A nanobody against a vWA domain from Vulcanisaeta

The target was a von Willebrand factor A (vWA) domain-containing protein from the archaeon Vulcanisaeta, or possibly one domain of it. The site comprised an exposed β-strand, neighbouring helices and the N-terminal loop.

Target sequence: MLTRSRSNSKHVICVTDGRTVNSSMCIKEAVKLRRSGTTISTIAIGENSDDELLMRLSKIGGGLFIKISSIHDLGKALIMDKLHSI

Starting nanobody: QVQLVETGGGLVQPGGSLRLSCAASGFTSNLALMGWARQVPGKGLEWVSYILASGTIYYQDSVKGRFTISRDNAKSTVYLQMNSLKPEDTAVYYCATLERLGLPNSYFGSWGQGTQVTVSS

This is the structural model for those sequences.
């Protein structure tokens, strides 16, 4: 259920409202991206998201973990990720 | 979870002033950020101003000198004093918070329902 949002920059935002059955593959991808110089932020939506996995991915990726209650707030959460210092 | 109530929007002529208020309730002890974003017709959503728990303040360049953000920690309320309003300030203004989740760089984000500000002659 992870969605990748991408530009040509070195920053990726992973979004999910659910759980994945292959968390080890997600971790391997995050490590690979980070080694290539890509930072990773994650956005968890709702009460059924895999928050522990997303927190690990953002920690590996050097970005933020942001939780929101509703998919209707995703656009707003995306601008929260533009904050470089909190 | 934090609940946000915005007030103070309305219709005003160019050069006028409005004061927006946003009261946060619920579990407000760990707010890392309180602030304002706006949805400008045709331009999308953008930050206007915010204040961090440290007291650090951000203003978008287009509002510097005209808008003043302030925070009343006892009331968990953030204010946006908007002076010298221009038609390009017309937007829906959303109150926003980031609450710390106890781990580094981990936050719960919350938004109000928005208040319309219209600057028109």
């Amino acid at each position: 259920m992870l969605t990748r949002s991408r530009s040509n920059s070195k920053h990726v935002i992973c979004v999910t409202d659910g759980r994945t059955v292959n968390s080890s593959m997600c971790i391997k991808e995050a490590v690979k991206l980070r080694r290539s110089g890509t930072t990773i932020s994650t956005i968890a939506i709702g009460e059924n998201s895999d928050d522990e996995l997303l927190m690990r991915l953002s920690k590996i990726g050097g970005g933020l973990f942001i939780k929101i209650s509703s998919i209707h707030d995703l656009g707003k959460a995306l601008i929260m990720d533009k904050l470089h210092s909190i | 979870q934090v609940q946000l109530v915005e007030t103070g929007g309305g219709l005003v002529q160019p050069g006028g002033s409005l004061r927006l208020s946003c009261a946060a309730s619920g579990f407000t002890s760990n707010l890392a950020l309180m602030g304002w974003a706006r949805q400008v017709p045709g331009k999308g959503l953008e930050w206007v101003s915010y204040i961090l728990a440290s007291g650090t303040i951000y203003y978008q360049d287009s509002v510097k000198g005209r808008f003043t953000i302030s925070r009343d920690n006892a009331k968990s309320t953030v204010y946006l004093q908007m002076n010298s309003l221009k038609p390009e300030d017309t937007a829906v203004y959303y109150c926003a918070t980031l609450e710390r989740l106890g781990l580094p760089n981990s936050y719960f984000g919350s938004w109000g329902q928005g208040t319309q500000v219209t600057v028109s002659s």

Residues are numbered sequentially along each chain, not by an antibody scheme. All structures and outcomes were computed, with each edit judged by its predicted interface rather than by experiment.

At the start, the binder's CDR3 paired with the target strand through backbone hydrogen bonds, from Asn105, Tyr107 and Gly109 to target Phe65 and Lys67. Framework residues Leu45, Trp47 and Trp111 covered the target helix bearing Lys76, Ile79, Met80 and Leu83. Each variant was made from the running best and compared with it.

The first variant combined Y50E in CDR2 with F108Y in CDR3 and was expected to enhance affinity. Binder Tyr50 had rested on target Leu83, whereas Glu50 formed a salt bridge with Arg4 and a hydrogen bond with His84. Binder Tyr108 kept phenylalanine's contact with target Lys67 but lost Ile68, and Trp47 released target Ile79 and Met80. Charge pairing plausibly outweighed these losses, although neither edit was tried alone. Both were carried forward.

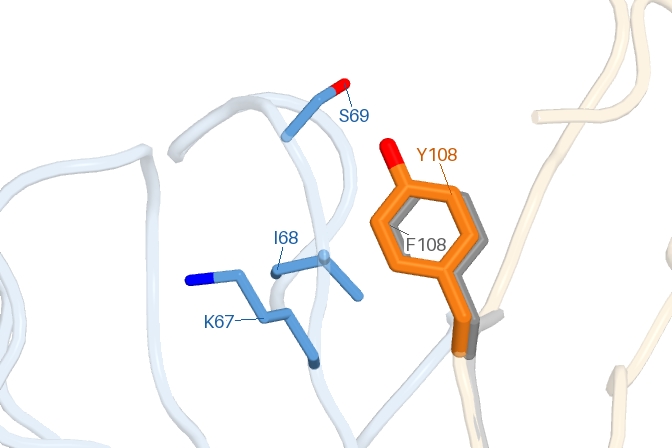
F108Y beside target Lys67, Ile68 and Ser69, with the old side chain gray, the new one orange and target residues blue. These views use one predicted model apiece and draw its polar contacts as dashes; the text goes by what most predictions agree on, which may be fewer bonds.

Together, L101P and G109S in CDR3 were expected to reduce affinity sharply. The binder shifted to a different pose. Leu101's contact with target Phe65 disappeared, and Ser109 touched target Ile13 instead of bonding to the Lys67 backbone. Proline may have distorted the loop, but either edit could have been responsible. Neither was kept.

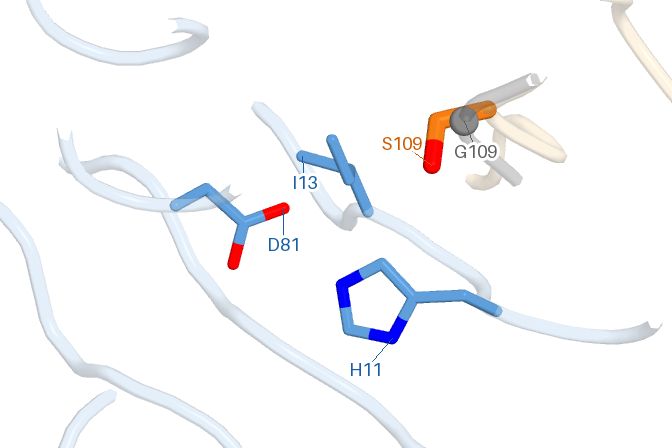
G109S near target His11, Ile13 and Asp81, with the old binder laid onto the new pose.

With Y108S, a large reduction in affinity was expected. Binder Tyr108 had lain against target Lys67, and with serine the complex could not be modelled reliably. An aromatic ring can cover the hydrocarbon stem of a lysine, which serine is probably too short to do. Tyrosine stayed.

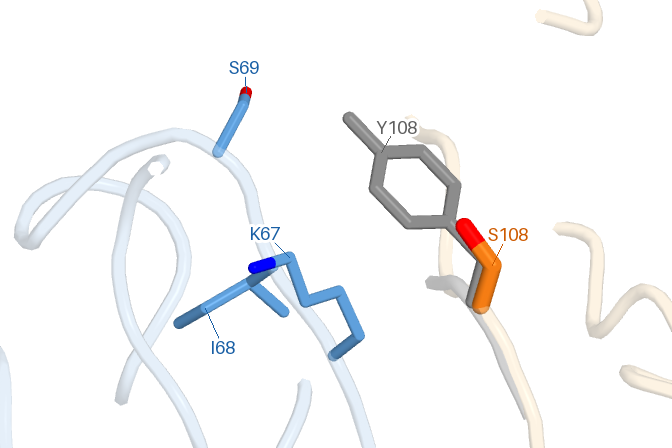
Y108S beside target Lys67, Ile68 and Ser69.

G109L was expected to enhance affinity. Binder Gly109 had offered only a backbone hydrogen bond to target Lys67. Leucine preserved it and added contacts with Ile66, Ile68, Lys76, Ala77 and Met80, apparently filling a largely hydrophobic pocket between strand and helix. Binder Trp47 also regained target Met80, though a few other framework contacts lapsed. This variant became the running best.

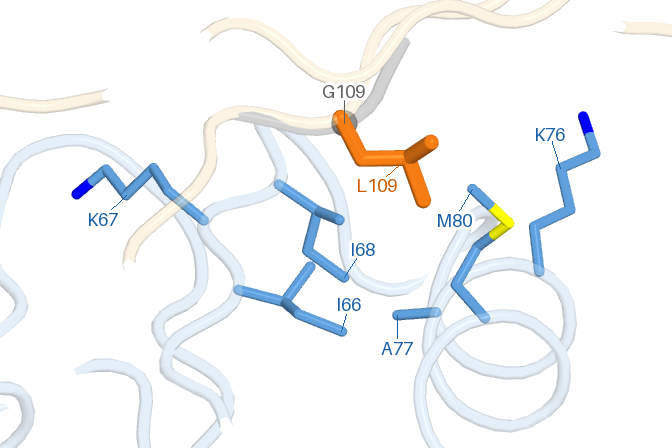
G109L among target Ile66, Lys67, Ile68, Lys76, Ala77 and Met80.

Expected affinity fell steeply with N105W in CDR3. Like asparagine, binder Trp105 touched target Leu64 and bonded to the Phe65 backbone, and it additionally reached Met1. These contacts did not explain the loss, though the bulky ring may have strained the loop. The edit was dropped.

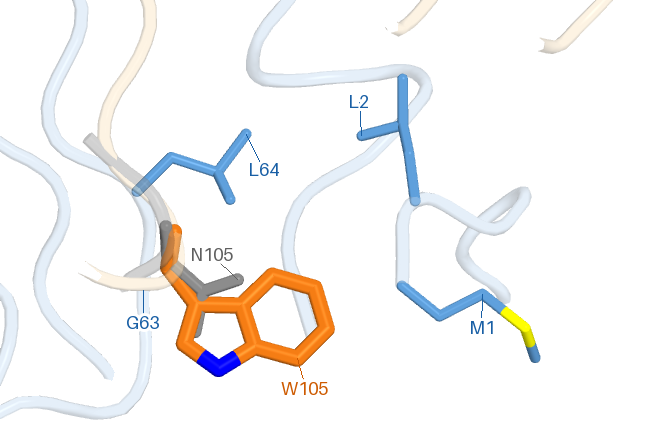
N105W near target Met1, Leu2, Gly63 and Leu64.

For L103G, also in CDR3, the expectation was enhanced affinity. Binder Leu103 had touched target Met55, while glycine made no lasting contact, but neighbouring Pro104 now settled against target Lys59. Glycine's backbone freedom may have let the loop turn more comfortably. The edit joined the running best.

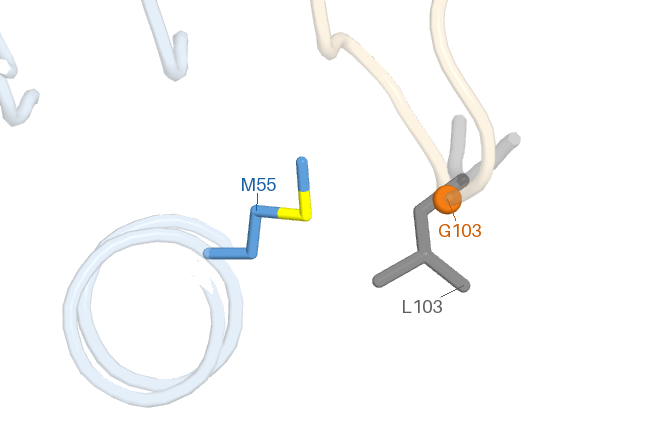
L103G beside target Met55.

The CDR3 pair S106L and L109W was expected to reduce affinity greatly. The pose changed, with binder position 106 moving from target Phe65 to Val12 and Cys14. Trp109 abandoned leucine's pocket and the Lys67 bond, touching target Leu78 and bonding to the His11 backbone instead. Tryptophan may have been too large for the pocket, although S106L could also have contributed. Both edits were discarded.

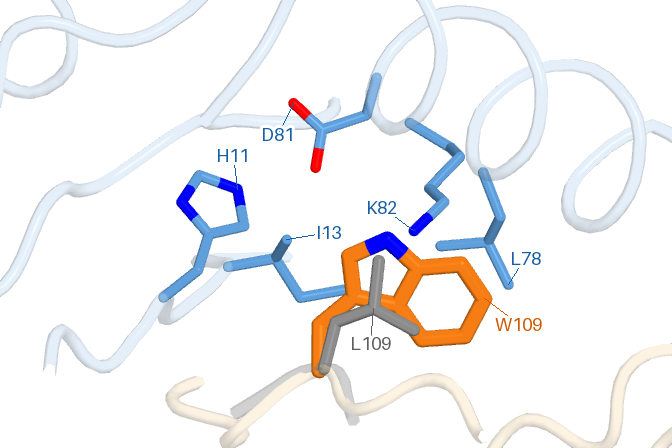
L109W near target His11, Ile13, Leu78, Asp81 and Lys82, with the old binder laid onto the new pose.

L101M left expected affinity essentially unchanged. Binder Met101 retained leucine's contacts with target Met55 and Phe65 and also reached Lys67. Either hydrophobic side chain seemed adequate for this patch, and leucine remained.

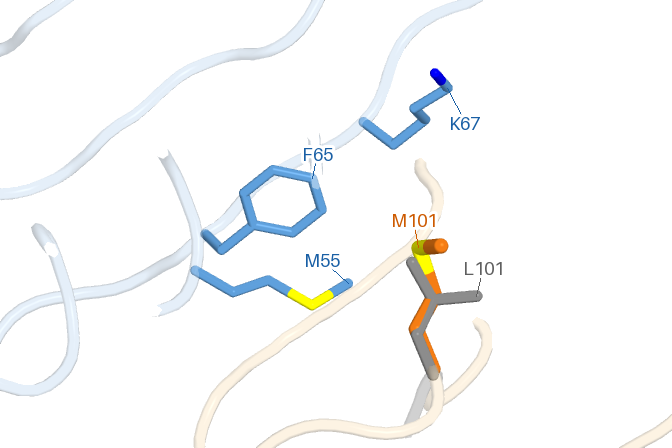
L101M against target Met55, Phe65 and Lys67.

Y108P was expected to reduce affinity severely. Binder Tyr108's contact with target Lys67 gave way to a complex with no dependable placement. Proline, like serine, lacks the reach to cover lysine, and its constrained backbone probably also disturbed the strand pairing. It was not adopted.

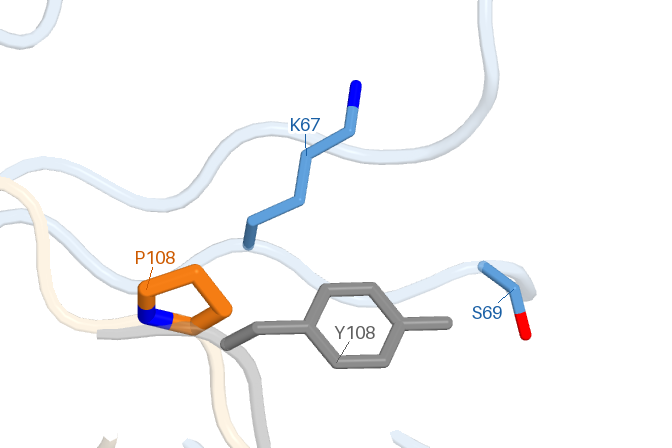
Y108P near target Lys67 and Ser69.

Combining L33F in CDR1 with G102A in CDR3 brought a large drop in expected affinity. Binder Leu33 had touched target Leu2, Met80 and His84, and phenylalanine lost Leu2. Ala102, like glycine, only grazed target Met55. A rigid ring may have fitted position 33 poorly, but the two effects could not be separated. The running best was unchanged.

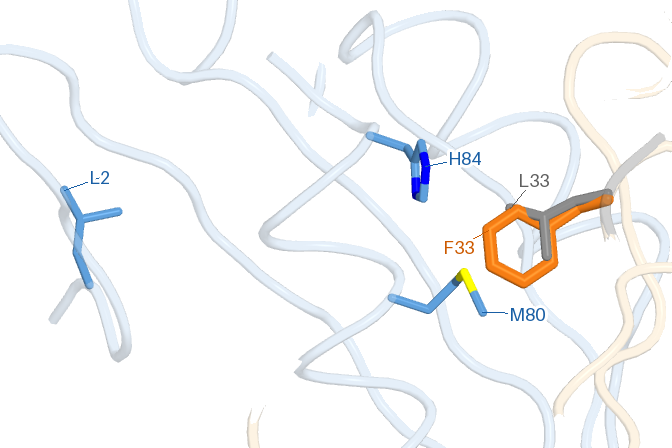
L33F among target Leu2, Met80 and His84.

Paired with Y108M, L33F was expected to reduce affinity, though less drastically. Binder Phe33 now held target Leu2 and Met80 but lost His84. Met108 still reached target Lys67, suggesting that a long side chain could partly replace the ring, and framework Tyr94 and Trp111 regained target Lys76 and Asp73, respectively. Neither edit could be singled out, and neither was retained.

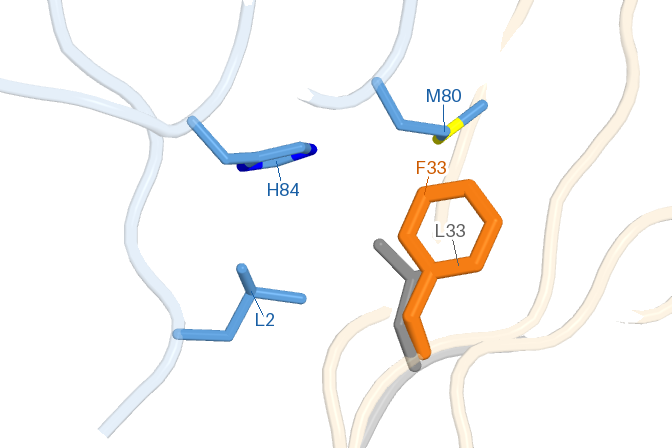
L33F, from the variant containing Y108M, near target Leu2, Met80 and His84.

Little change in affinity was expected from R100S in CDR3. Neither arginine nor serine engaged the target persistently, so the charge appeared dispensable. Binder Pro104 lost target Lys59 at no evident cost. Arginine was left in place.

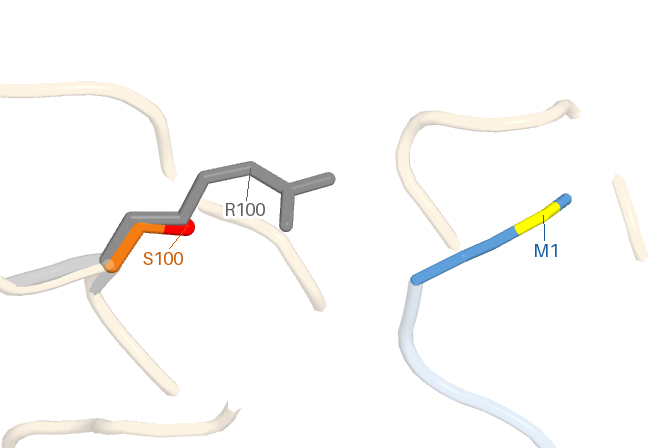
R100S near target Met1.

L33H was expected to reduce affinity substantially. Where binder Leu33 had bridged target Leu2, Met80 and His84, histidine merely brushed His84, and Pro104 again lost Lys59. A polar ring seemed ill suited to this mostly hydrophobic spot, consistent with a preference for an aliphatic side chain. Leucine was retained.

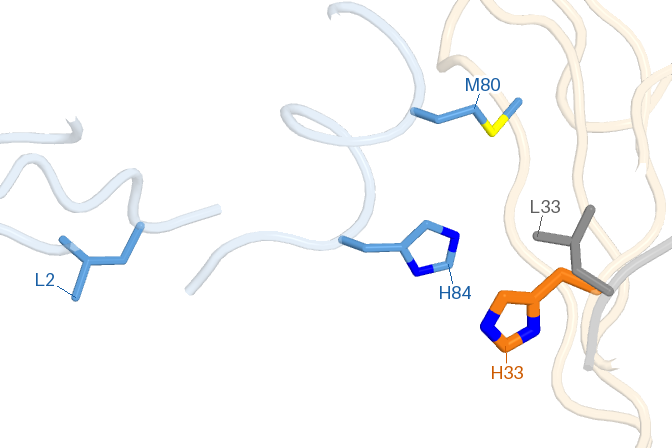
L33H near target Leu2, Met80 and His84.

With L101F, expected affinity held about level. Binder Phe101 kept target Phe65 and exchanged Met55 for Lys67, while Pro104 left Lys59. The patch apparently accepted hydrophobic side chains of several shapes. The edit was not carried forward.

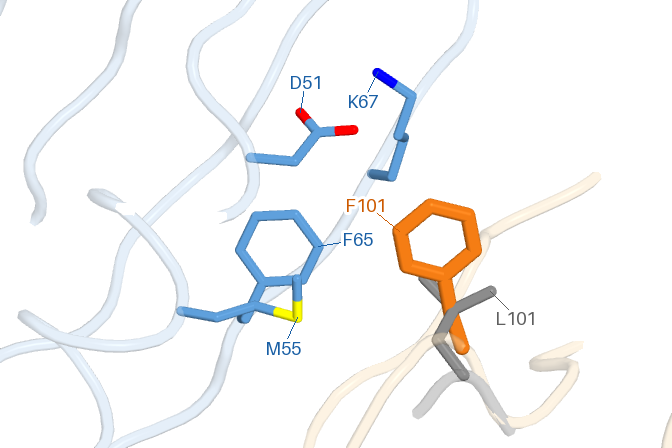
L101F near target Asp51, Met55, Phe65 and Lys67.

G102D made no appreciable difference to expected affinity. Binder Asp102 only skimmed target Met55, as glycine had, so its charge probably faced solvent. Glu50 lay closer against target Arg4 without evident benefit, and glycine stayed.

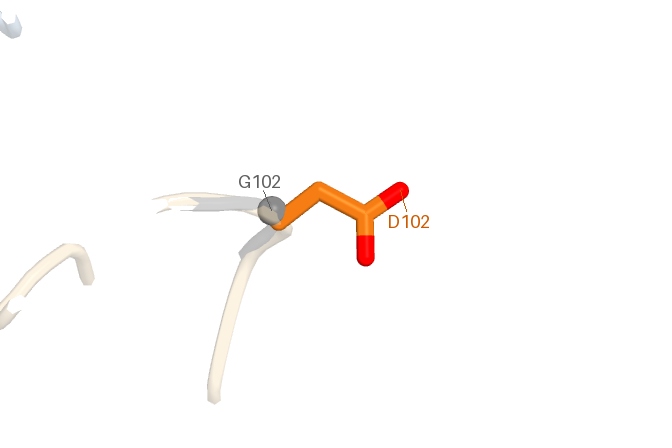
G102D, with no target residue close enough to be drawn.

L52F in CDR2, together with G102N, was expected to leave affinity much the same. Binder Phe52 extended leucine's contact with target Leu2 to Thr3 and His84, and Glu50 also pressed against His84. Asn102 remained at the fringe of target Met55. The added contact brought no apparent gain, and neither edit was kept.

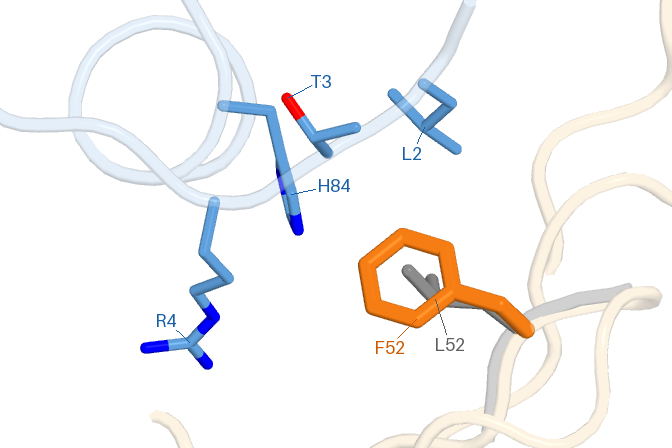
L52F near target Leu2, Thr3, Arg4 and His84.

The best design overall carried Y50E, L103G, F108Y and G109L. Its interface was modelled with confidence, and it was expected to enhance affinity greatly over the start.

Final nanobody: QVQLVETGGGLVQPGGSLRLSCAASGFTSNLALMGWARQVPGKGLEWVSEILASGTIYYQDSVKGRFTISRDNAKSTVYLQMNSLKPEDTAVYYCATLERLGGPNSYYLSWGQGTQVTVSS

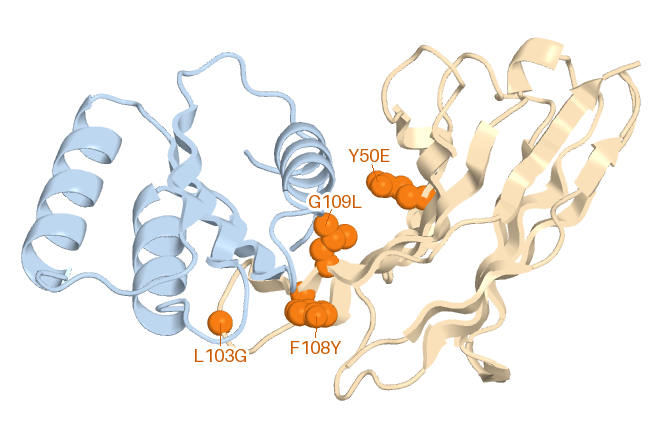
The final complex, with the target pale blue, the binder pale orange and side chains that differ from the start as orange spheres.

The predictions favored a binder whose CDR3 paired with the target backbone at Phe65 and Lys67 through positions 105, 107 and 109. They favored leucine at 109 between strand and helix, an aromatic residue at 108 over target Lys67, and leucine at 33 against target Leu2, Met80 and His84. Glutamate at 50, facing target Arg4 and His84, was supported, though only alongside F108Y. Glycine was preferred to leucine at 103, while 101 accepted leucine, methionine or phenylalanine near target Phe65. Positions 100 and 102 tolerated small polar residues.

The predictions disfavored serine or proline at 108, tryptophan at 105 and histidine at 33. With less certainty, since these edits came in pairs, they also argued against phenylalanine at 33, proline at 101, leucine at 106, and serine or tryptophan at 109.